The target is a phage tail assembly protein from Acetobacteraceae, possibly a single domain of it: MMSQTNAQALPPRATLLDDGTVEYALSRPVTIDGLNESLTVLKFREPTAGDLIDAGATGASGAQGLALLASVTGNKSLLGEKLLRALPARDFLAAQKVVAYFFNDGLPTGQ

Our starting minibinder has this sequence: SRRRLSRREYAEMLRDAERYADRLEREYERIRRDGSGDGDRIRARALKRILNTFRFIIEQLRPALAADQ

Structure prediction before any mutation:
Amino acid sequence: MMSQTNAQALPPRATLLDDGTVEYALSRPVTIDGLNESLTVLKFREPTAGDLIDAGATGASGAQGLALLASVTGNKSLLGEKLLRALPARDFLAAQKVVAYFFNDGLPTGQ
Amino acid sequence: SRRRLSRREYAEMLRDAERYADRLEREYERIRRDGSGDGDRIRARALKRILNTFRFIIEQLRPALAADQ
């Protein structure tokens, strides 16, 4: 059932959906200069080995974290990456916790 | 909205990030020590990448908090 693995794996504002994806509501909207649109939610699909491999081919650790997030949330375009770079730090860290959730499934208790 | 975080909010975010990074490191080490097979290798790789991302952000947060000194 929900919330059975390591009880606090998903951060606040994150919701596990019936199809196994996760939606994370940003702490505030993020916009692009000159566009009348804003990003208010990140939608996560289950990560693949390819997502990890592709992210590992980028530069420093910060760039790899961004690349992984961009891949899993469907924001790999130049615009998508600009939006992710504009995230509040708290939302960026929370988004990384969502990705970790997918890899923490089935972890032994013991915290 | 939140154009700037207060010192208390920065400290809370830093503390939370440090605690989460510690949890990730413990799990990574457990898998490295006890794990086997491709699934555990993939899982360990993923956790290590996320851990390194947290450590990078933590290094950015510390100077911001210290600048309020």

Nothing here comes from a binding experiment; every structure and outcome is a computed prediction.

We begin with a candidate carrying two replacements in the binder, Arg2Lys and Asp16Asn. Arg2 sits in a loop with no lasting target contact, while Asp16, on the first helix, forms a salt bridge with the target's Lys97. Against the starting design, our baseline, the pair is predicted to be severely damaging. No reliable bound arrangement emerges. Asparagine lacks aspartate's charge, so losing the salt bridge is a plausible cause.

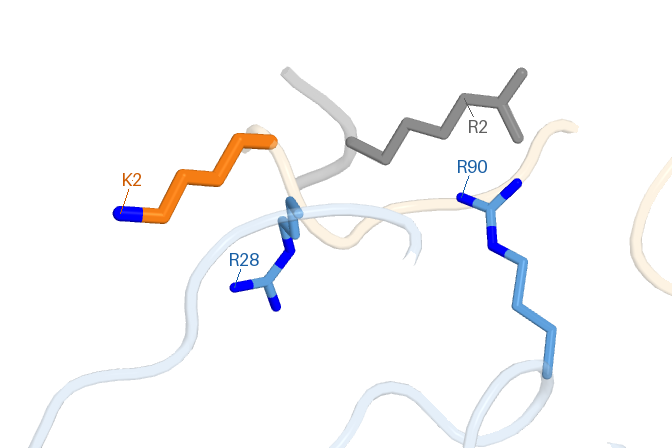
Arg2Lys is shown with target Arg28 and Arg90, with the old side chain gray, the new one orange and target residues blue. Each close-up shows one of several predicted models, with close polar atoms joined by dashes; the text follows the consensus of the predictions, so the two can differ.

Next come Glu27Met and Ala46Thr. Glu27, on the first helix, grazes the target's Asn104 and Leu107; Ala46, on the second, rests against its Leu52 and Phe103. This candidate is predicted to be damaging, and its placement is uncertain. Threonine may be too bulky or polar for that hydrophobic spot, though the methionine could also contribute.

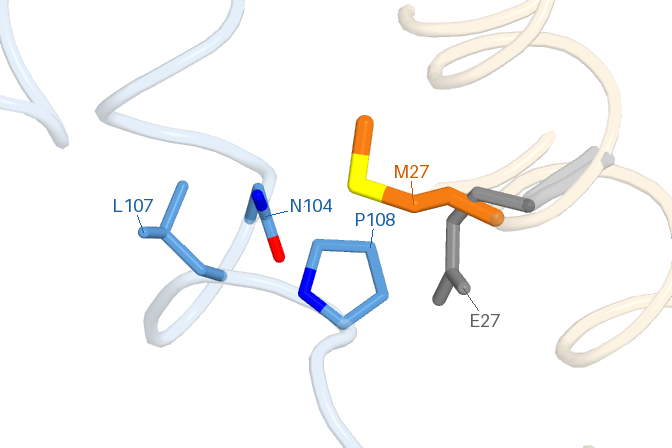
Glu27Met appears with target Asn104, Leu107 and Pro108.

Now take Glu9His and Arg30Gly, both on the first helix. Glu9 only brushes the target's Arg90, and Arg30 has no regular partner on the target. The predicted effect is very damaging, with no convincing complex. Such sparse contacts don't explain it, although glycine can destabilize a helix.

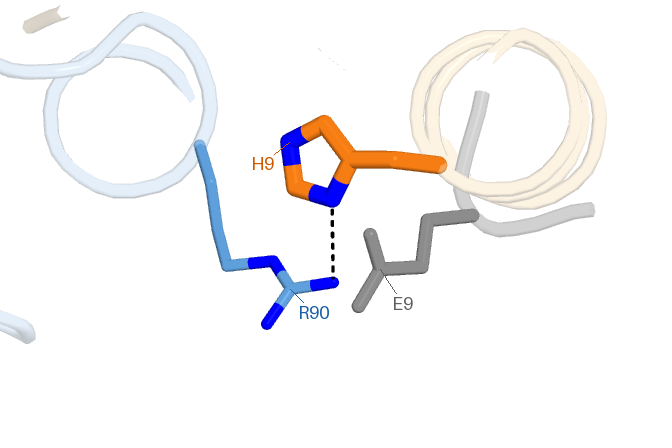
Glu9His is drawn with target Arg90.

Another candidate pairs Arg2Met, at the unengaged loop position, with Arg43Gln. Arg43, on the second helix, lies against the target's Phe103 and hydrogen bonds to its backbone. These replacements are predicted to be damaging, and the binder finds no definite position. Perhaps the shorter glutamine cannot reach that backbone.

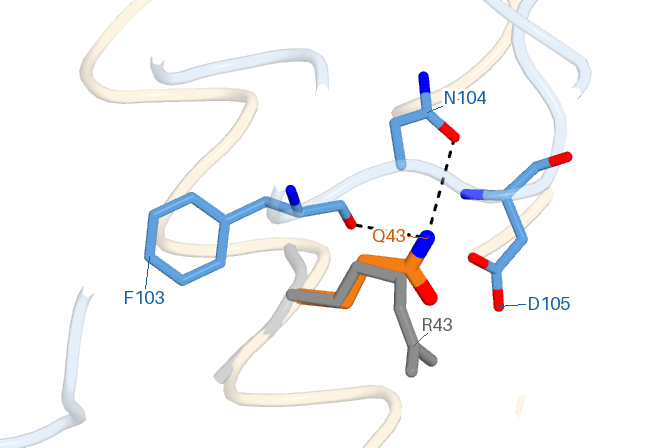
Here is Arg43Gln with target Phe103, Asn104 and Asp105.

What about Arg2Ile with Ala46Val? Again, Arg2 has no stable contact, and Ala46 meets the target's Leu52 and Phe103. The combination is predicted to be damaging and gives no trustworthy pose. Valine resembles threonine in shape but lacks its hydroxyl, which hints that the trouble at binder position 46 is size.

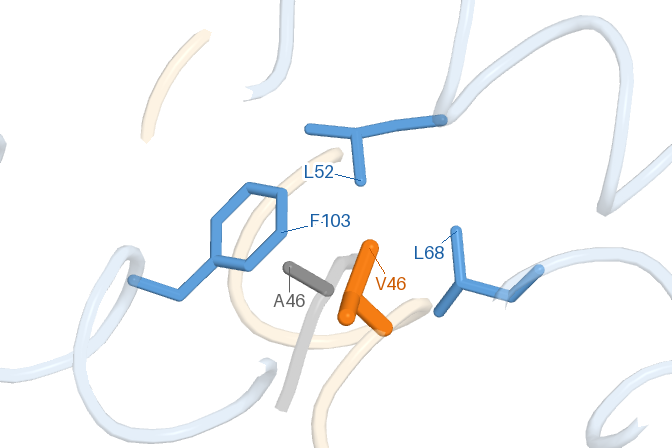
Ala46Val is shown with target Leu52, Leu68 and Phe103.

Further along the second helix, we have Phe54Tyr and Ile57Val. Phe54 lies across the target's Leu93, Gln96 and Lys97, and Ile57 touches its Phe92 and Leu93. Together they are predicted to be advantageous. Both new residues keep those partners, and Tyr54 adds a hydrogen bond to the backbone of target Leu93. That bond may explain the gain, since tyrosine supplies a hydroxyl while preserving the ring, but we cannot separate the valine's share. Both replacements enter the baseline.

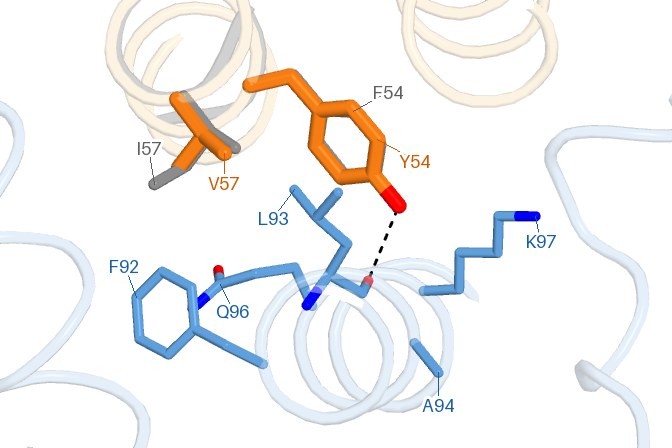
Phe54Tyr and Ile57Val appear with target Phe92, Leu93, Gln96 and Lys97.

On this new baseline, consider Met13Asp and Arg43Tyr. Met13, on the first helix, nestles against the target's Ala89, Arg90 and Leu93, while Arg43 leans on its Phe103. The result is predicted to be strongly damaging, and the binder cannot be placed reliably. A short, charged aspartate is probably a poor substitute for methionine on that largely nonpolar surface, and losing the arginine may add to the cost.

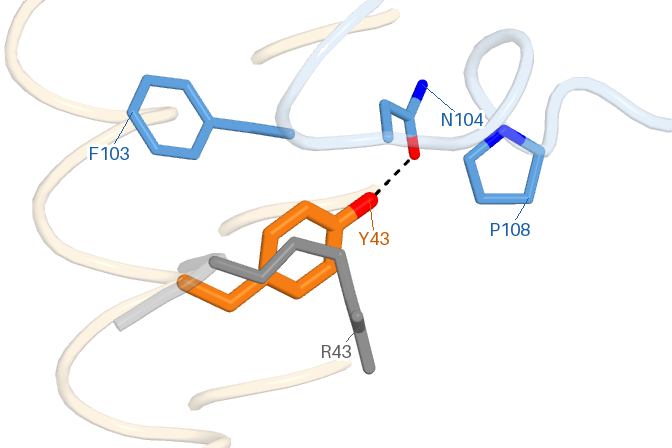
Arg43Tyr is drawn with target Phe103, Asn104 and Pro108.

The next candidate combines Glu27Leu and Thr53Trp. Glu27 has no consistent contact in this baseline; Thr53, on the second helix, fits against the target's Gly65, Phe92 and Gln96. This is predicted to be highly damaging, with no clear docking position. A target glycine lets a helix approach closely, so there may be no room for tryptophan.

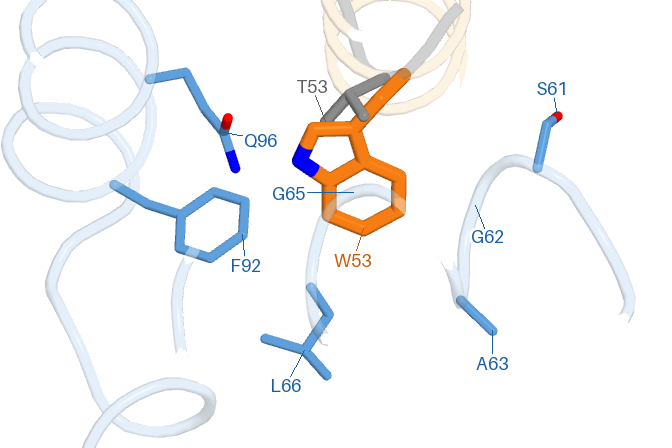
Thr53Trp is shown with target residues including Gly62, Gly65, Phe92 and Gln96.

Then we have Leu5Glu and Tyr54Arg. Leu5, in a loop, skims the target's Arg90, and Tyr54 contacts its Leu93, Gln96 and Lys97, with that backbone hydrogen bond. In the prediction, the pair is severely damaging, and the bound geometry is unresolved. Arginine removes the ring and brings positive charge toward target Lys97, either of which could hurt.

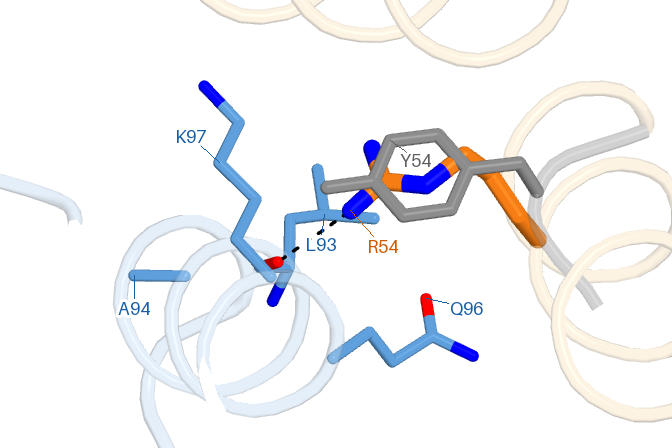
Here is Tyr54Arg with target Leu93, Ala94, Gln96 and Lys97.

Met13Glu and Tyr54Trp change two residues that share the target's Leu93, with the methionine also reaching its Ala89 and Arg90, and the tyrosine its Gln96 and Lys97. This candidate is predicted to be very damaging and yields no dependable complex. Glutamate puts charge on a packing surface, and tryptophan is larger than tyrosine and lacks its hydroxyl. Either or both could be responsible.

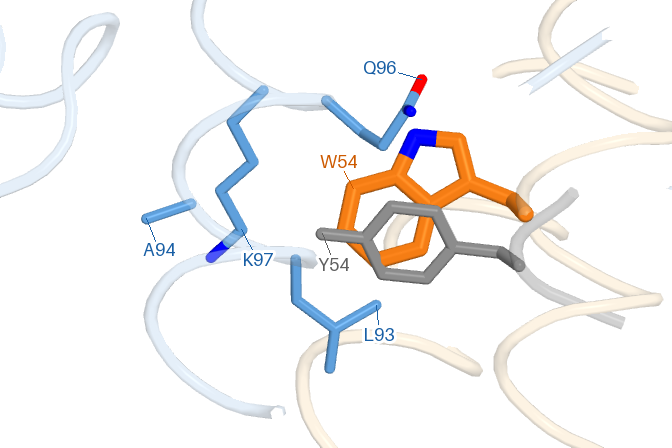
Tyr54Trp appears with target Leu93, Ala94, Gln96 and Lys97.

Now consider Ala46Gly and Ile50Val, a turn apart on the second helix. Ala46 sits against the target's Leu52 and Phe103, and Ile50 against its Gln96, Val99 and Ala100. Trimming both is predicted to be advantageous. Val50 keeps the same partners, while Gly46 hardly reaches its own. Elsewhere, binder Arg45 now meets target Leu52, and binder Arg2 touches target Arg28 despite their like charges. Smaller side chains may let the helix settle more comfortably, though neither replacement is tested alone. We carry both forward.

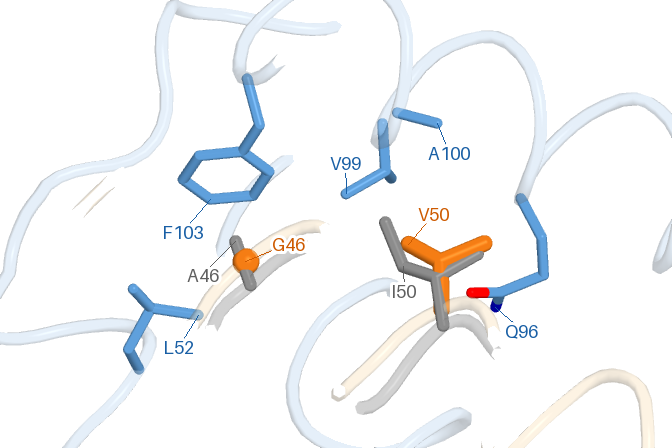
Ile50Val and Ala46Gly are shown with target Leu52, Gln96, Val99, Ala100 and Phe103.

Staying on that helix, take Arg49Glu and Leu61Tyr. Arg49 lies along the target's Gln64 and Leu68, hydrogen bonding to the glutamine, and Leu61 just reaches its Leu93. The predicted outcome is strongly damaging. Glu49 retains only Leu68, and Tyr61 rests on target Ala89. Binder Arg43 gains a salt bridge with target Asp105, while binder Arg45 leaves target Leu52. The lost contacts, especially with Gln64, may outweigh the new ones.

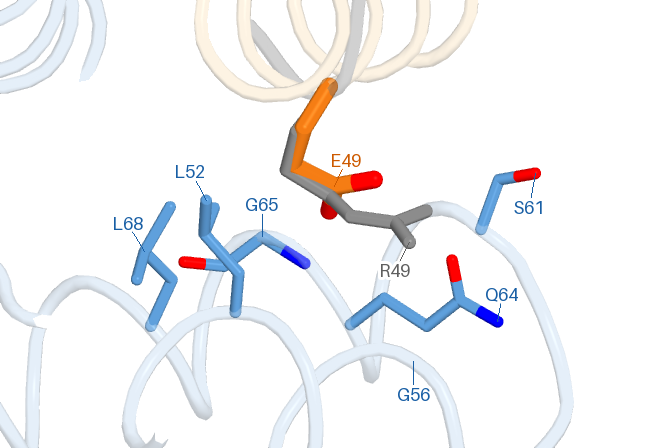
Arg49Glu is drawn with target residues including Leu52, Gln64 and Leu68.

Arg45Glu and Gly46Phe alter neighbors in the binder. Arg45 rests on the target's Leu52, and Gly46 lightly touches its Leu52 and Phe103. This pair is predicted to be severely damaging. Yet Glu45 keeps Leu52, binder Arg49 gains it, and Phe46 reaches the target's Pro47, Thr48, Leu52, Leu68 and Phe103. Notice, though, that binder Leu47 loses target Phe103. The ring may act as a wedge, and the charge reversal may matter too. More contacts need not mean a better fit.

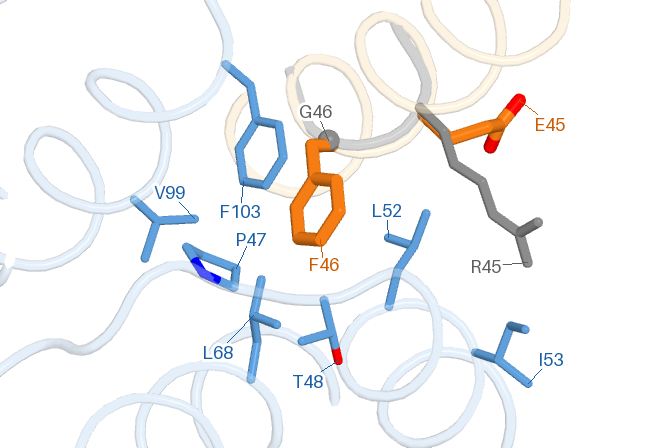
Gly46Phe and Arg45Glu appear with target residues including Pro47, Thr48, Leu52, Leu68 and Phe103.

Next are Gly46Asp and Phe56Arg. Gly46 faces the target's Leu52 and Phe103, while Phe56, also on the second helix, covers its Gly62. The candidate is predicted to be highly damaging, with no credible bound position. Aspartate would add bulk and charge beside hydrophobic residues, and arginine may cover a glycine less well than a flat ring does.

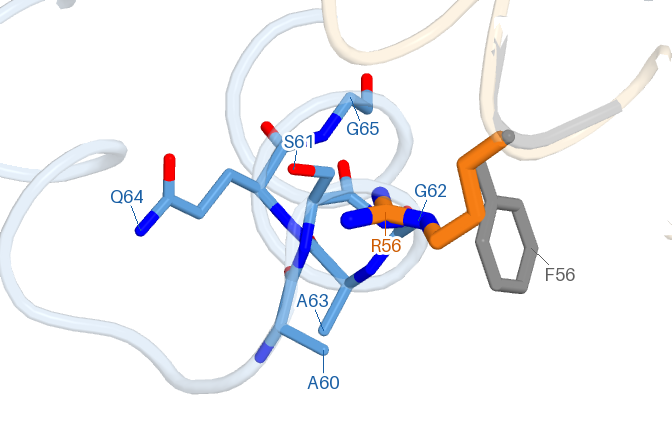
Phe56Arg, with the variant laid onto the earlier design's pose, is shown with target Ala60 through Gly65.

We turn to Arg23Ala and Ile42Phe. Arg23, on the first helix, makes no sustained contact; Ile42, on the second, grazes the target's Ala49, Leu52 and Phe103. These replacements are predicted to be advantageous. Phe42 now sits firmly against those residues and target Thr48, while Ala23 meets target Pro108. The larger ring plausibly fills a hydrophobic patch that isoleucine scarcely reaches, although the alanine may help as well. Both join the baseline.

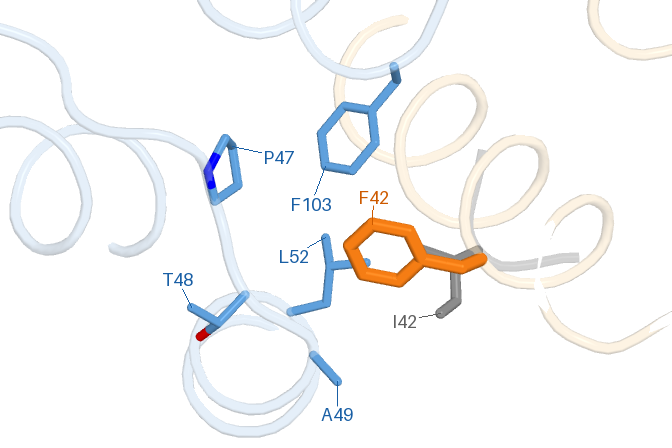
Here is Ile42Phe with target Pro47, Thr48, Ala49, Leu52 and Phe103.

How about Val50Tyr with Phe56Thr? Val50 is tucked against the target's Gln96, Val99 and Ala100, and Phe56 lies over its Gly62. The change is predicted to be very damaging, leaving the binding mode undefined. Tyrosine probably overfills a space that accepts valine or isoleucine, and threonine gives up the ring over Gly62.

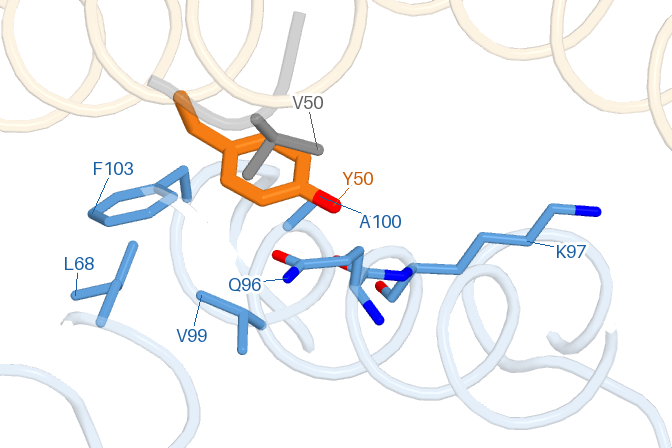
Val50Tyr is drawn with target residues including Gln96, Val99, Ala100 and Phe103.

The following candidate carries Glu27Lys and Asn52Asp. Glu27 by now rests against the target's Asn104 and Leu107, and Asn52, on the second helix, brushes its Ser61. The pair is predicted to be tolerated, with essentially no change. Both new residues keep those contacts, though binder Ala23 loses target Pro108 and binder Leu47 loses target Asn104. Neither replaced position seems to depend much on charge, unless the effects cancel. The baseline stays as it is.

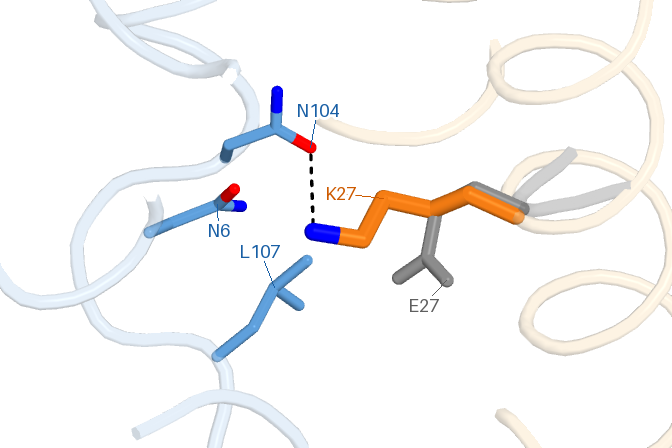
Glu27Lys appears with target Asn6, Asn104 and Leu107.

Now we have Leu5Trp and Tyr54Ala. Leu5 lies against the target's Arg90, and Tyr54 spans its Leu93, Gln96 and Lys97 while bonding to the Leu93 backbone. The predicted effect is severely damaging, and no well-defined complex results. Alanine can supply neither tyrosine's broad surface nor its hydroxyl, a likely cause, although the bulky tryptophan may also interfere.

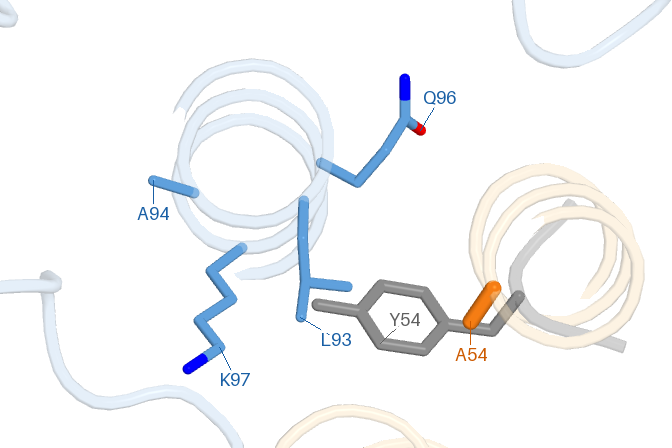
Tyr54Ala is shown with target Leu93, Ala94, Gln96 and Lys97.

Consider Arg2Ala with Arg49Trp. Arg2 makes glancing contact with the target's Arg28, while Arg49 touches its Gln64 and Leu68 and hydrogen bonds to the former. This candidate is predicted to be damaging. Trp49 lies on target Leu52, Gly56 and Gln64, without the hydrogen bond or the Leu68 contact, and binder Glu27 loses target Asn104. New hydrogen bonds do form: from the binder's Ala2 backbone to target Arg28, from its Asn52 to target Gln64, and from its Thr53 to the backbones of target Gly62 and Gly65. These mixed changes don't settle the cause, but both replacements of Arg49 suggest that its long, hydrogen-bonding side chain suits this site.

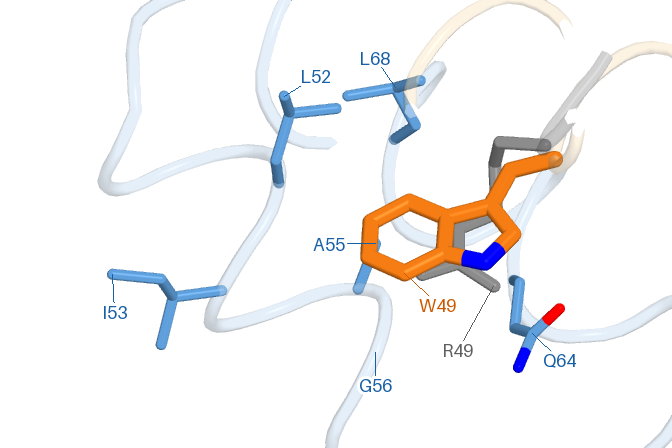
Arg49Trp is drawn with target residues including Leu52, Gly56, Gln64 and Leu68.

The best design overall therefore carries Arg23Ala, Ile42Phe, Ala46Gly, Ile50Val, Phe54Tyr and Ile57Val. Relative to the start, this set is predicted to be highly advantageous, and the interface is modelled with confidence.

Here is its sequence: SRRRLSRREYAEMLRDAERYADALEREYERIRRDGSGDGDRFRARGLKRVLNTYRFVIEQLRPALAADQ

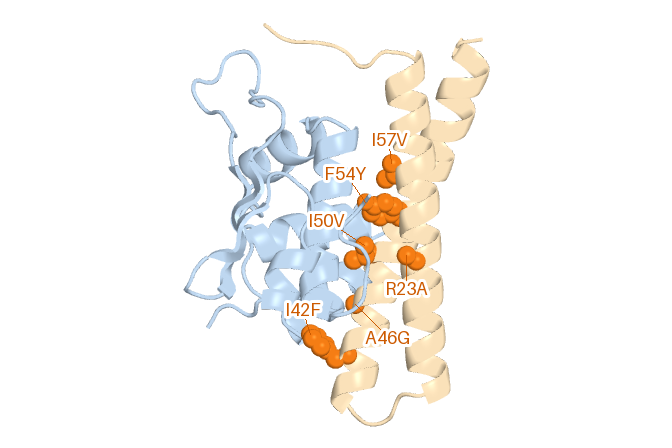
The whole final complex is shown with the target pale blue, the binder pale orange and side chains that differ from the start as orange spheres.

So what does this target want from a binder? Because the replacements come in pairs, our reading of any single position is an inference. The predictions favor a second helix with small residues in the middle of its binding face and aromatic rings on either side. In the middle, that means glycine at 46, facing target Leu52 and Phe103; valine at 50, against target Gln96, Val99 and Ala100; and threonine at 53, against target Gly65 and Phe92. On one side, binder Phe42 covers the patch around target Ala49 and Leu52. On the other, binder Tyr54 bonds to the backbone of target Leu93, with the compact Val57 alongside and Phe56 over target Gly62.

Around this core, the predictions favor keeping the binder's Arg43 and Arg49 for their hydrogen bonds to the target's Phe103 backbone and Gln64. From the first helix, they favor a hydrophobic Met13 against target Leu93, and an acidic Asp16 paired with target Lys97, which binder Tyr20 also touches. Binder positions 27 and 52 appear more forgiving.

They disfavor bulk at binder positions 46, 50 and 53, negative charge at 13, 46 and 49, and exchanging Tyr54 for arginine, tryptophan or alanine. Above all, they favor keeping the middle of the helix slim and placing larger side chains where the target appears to have room.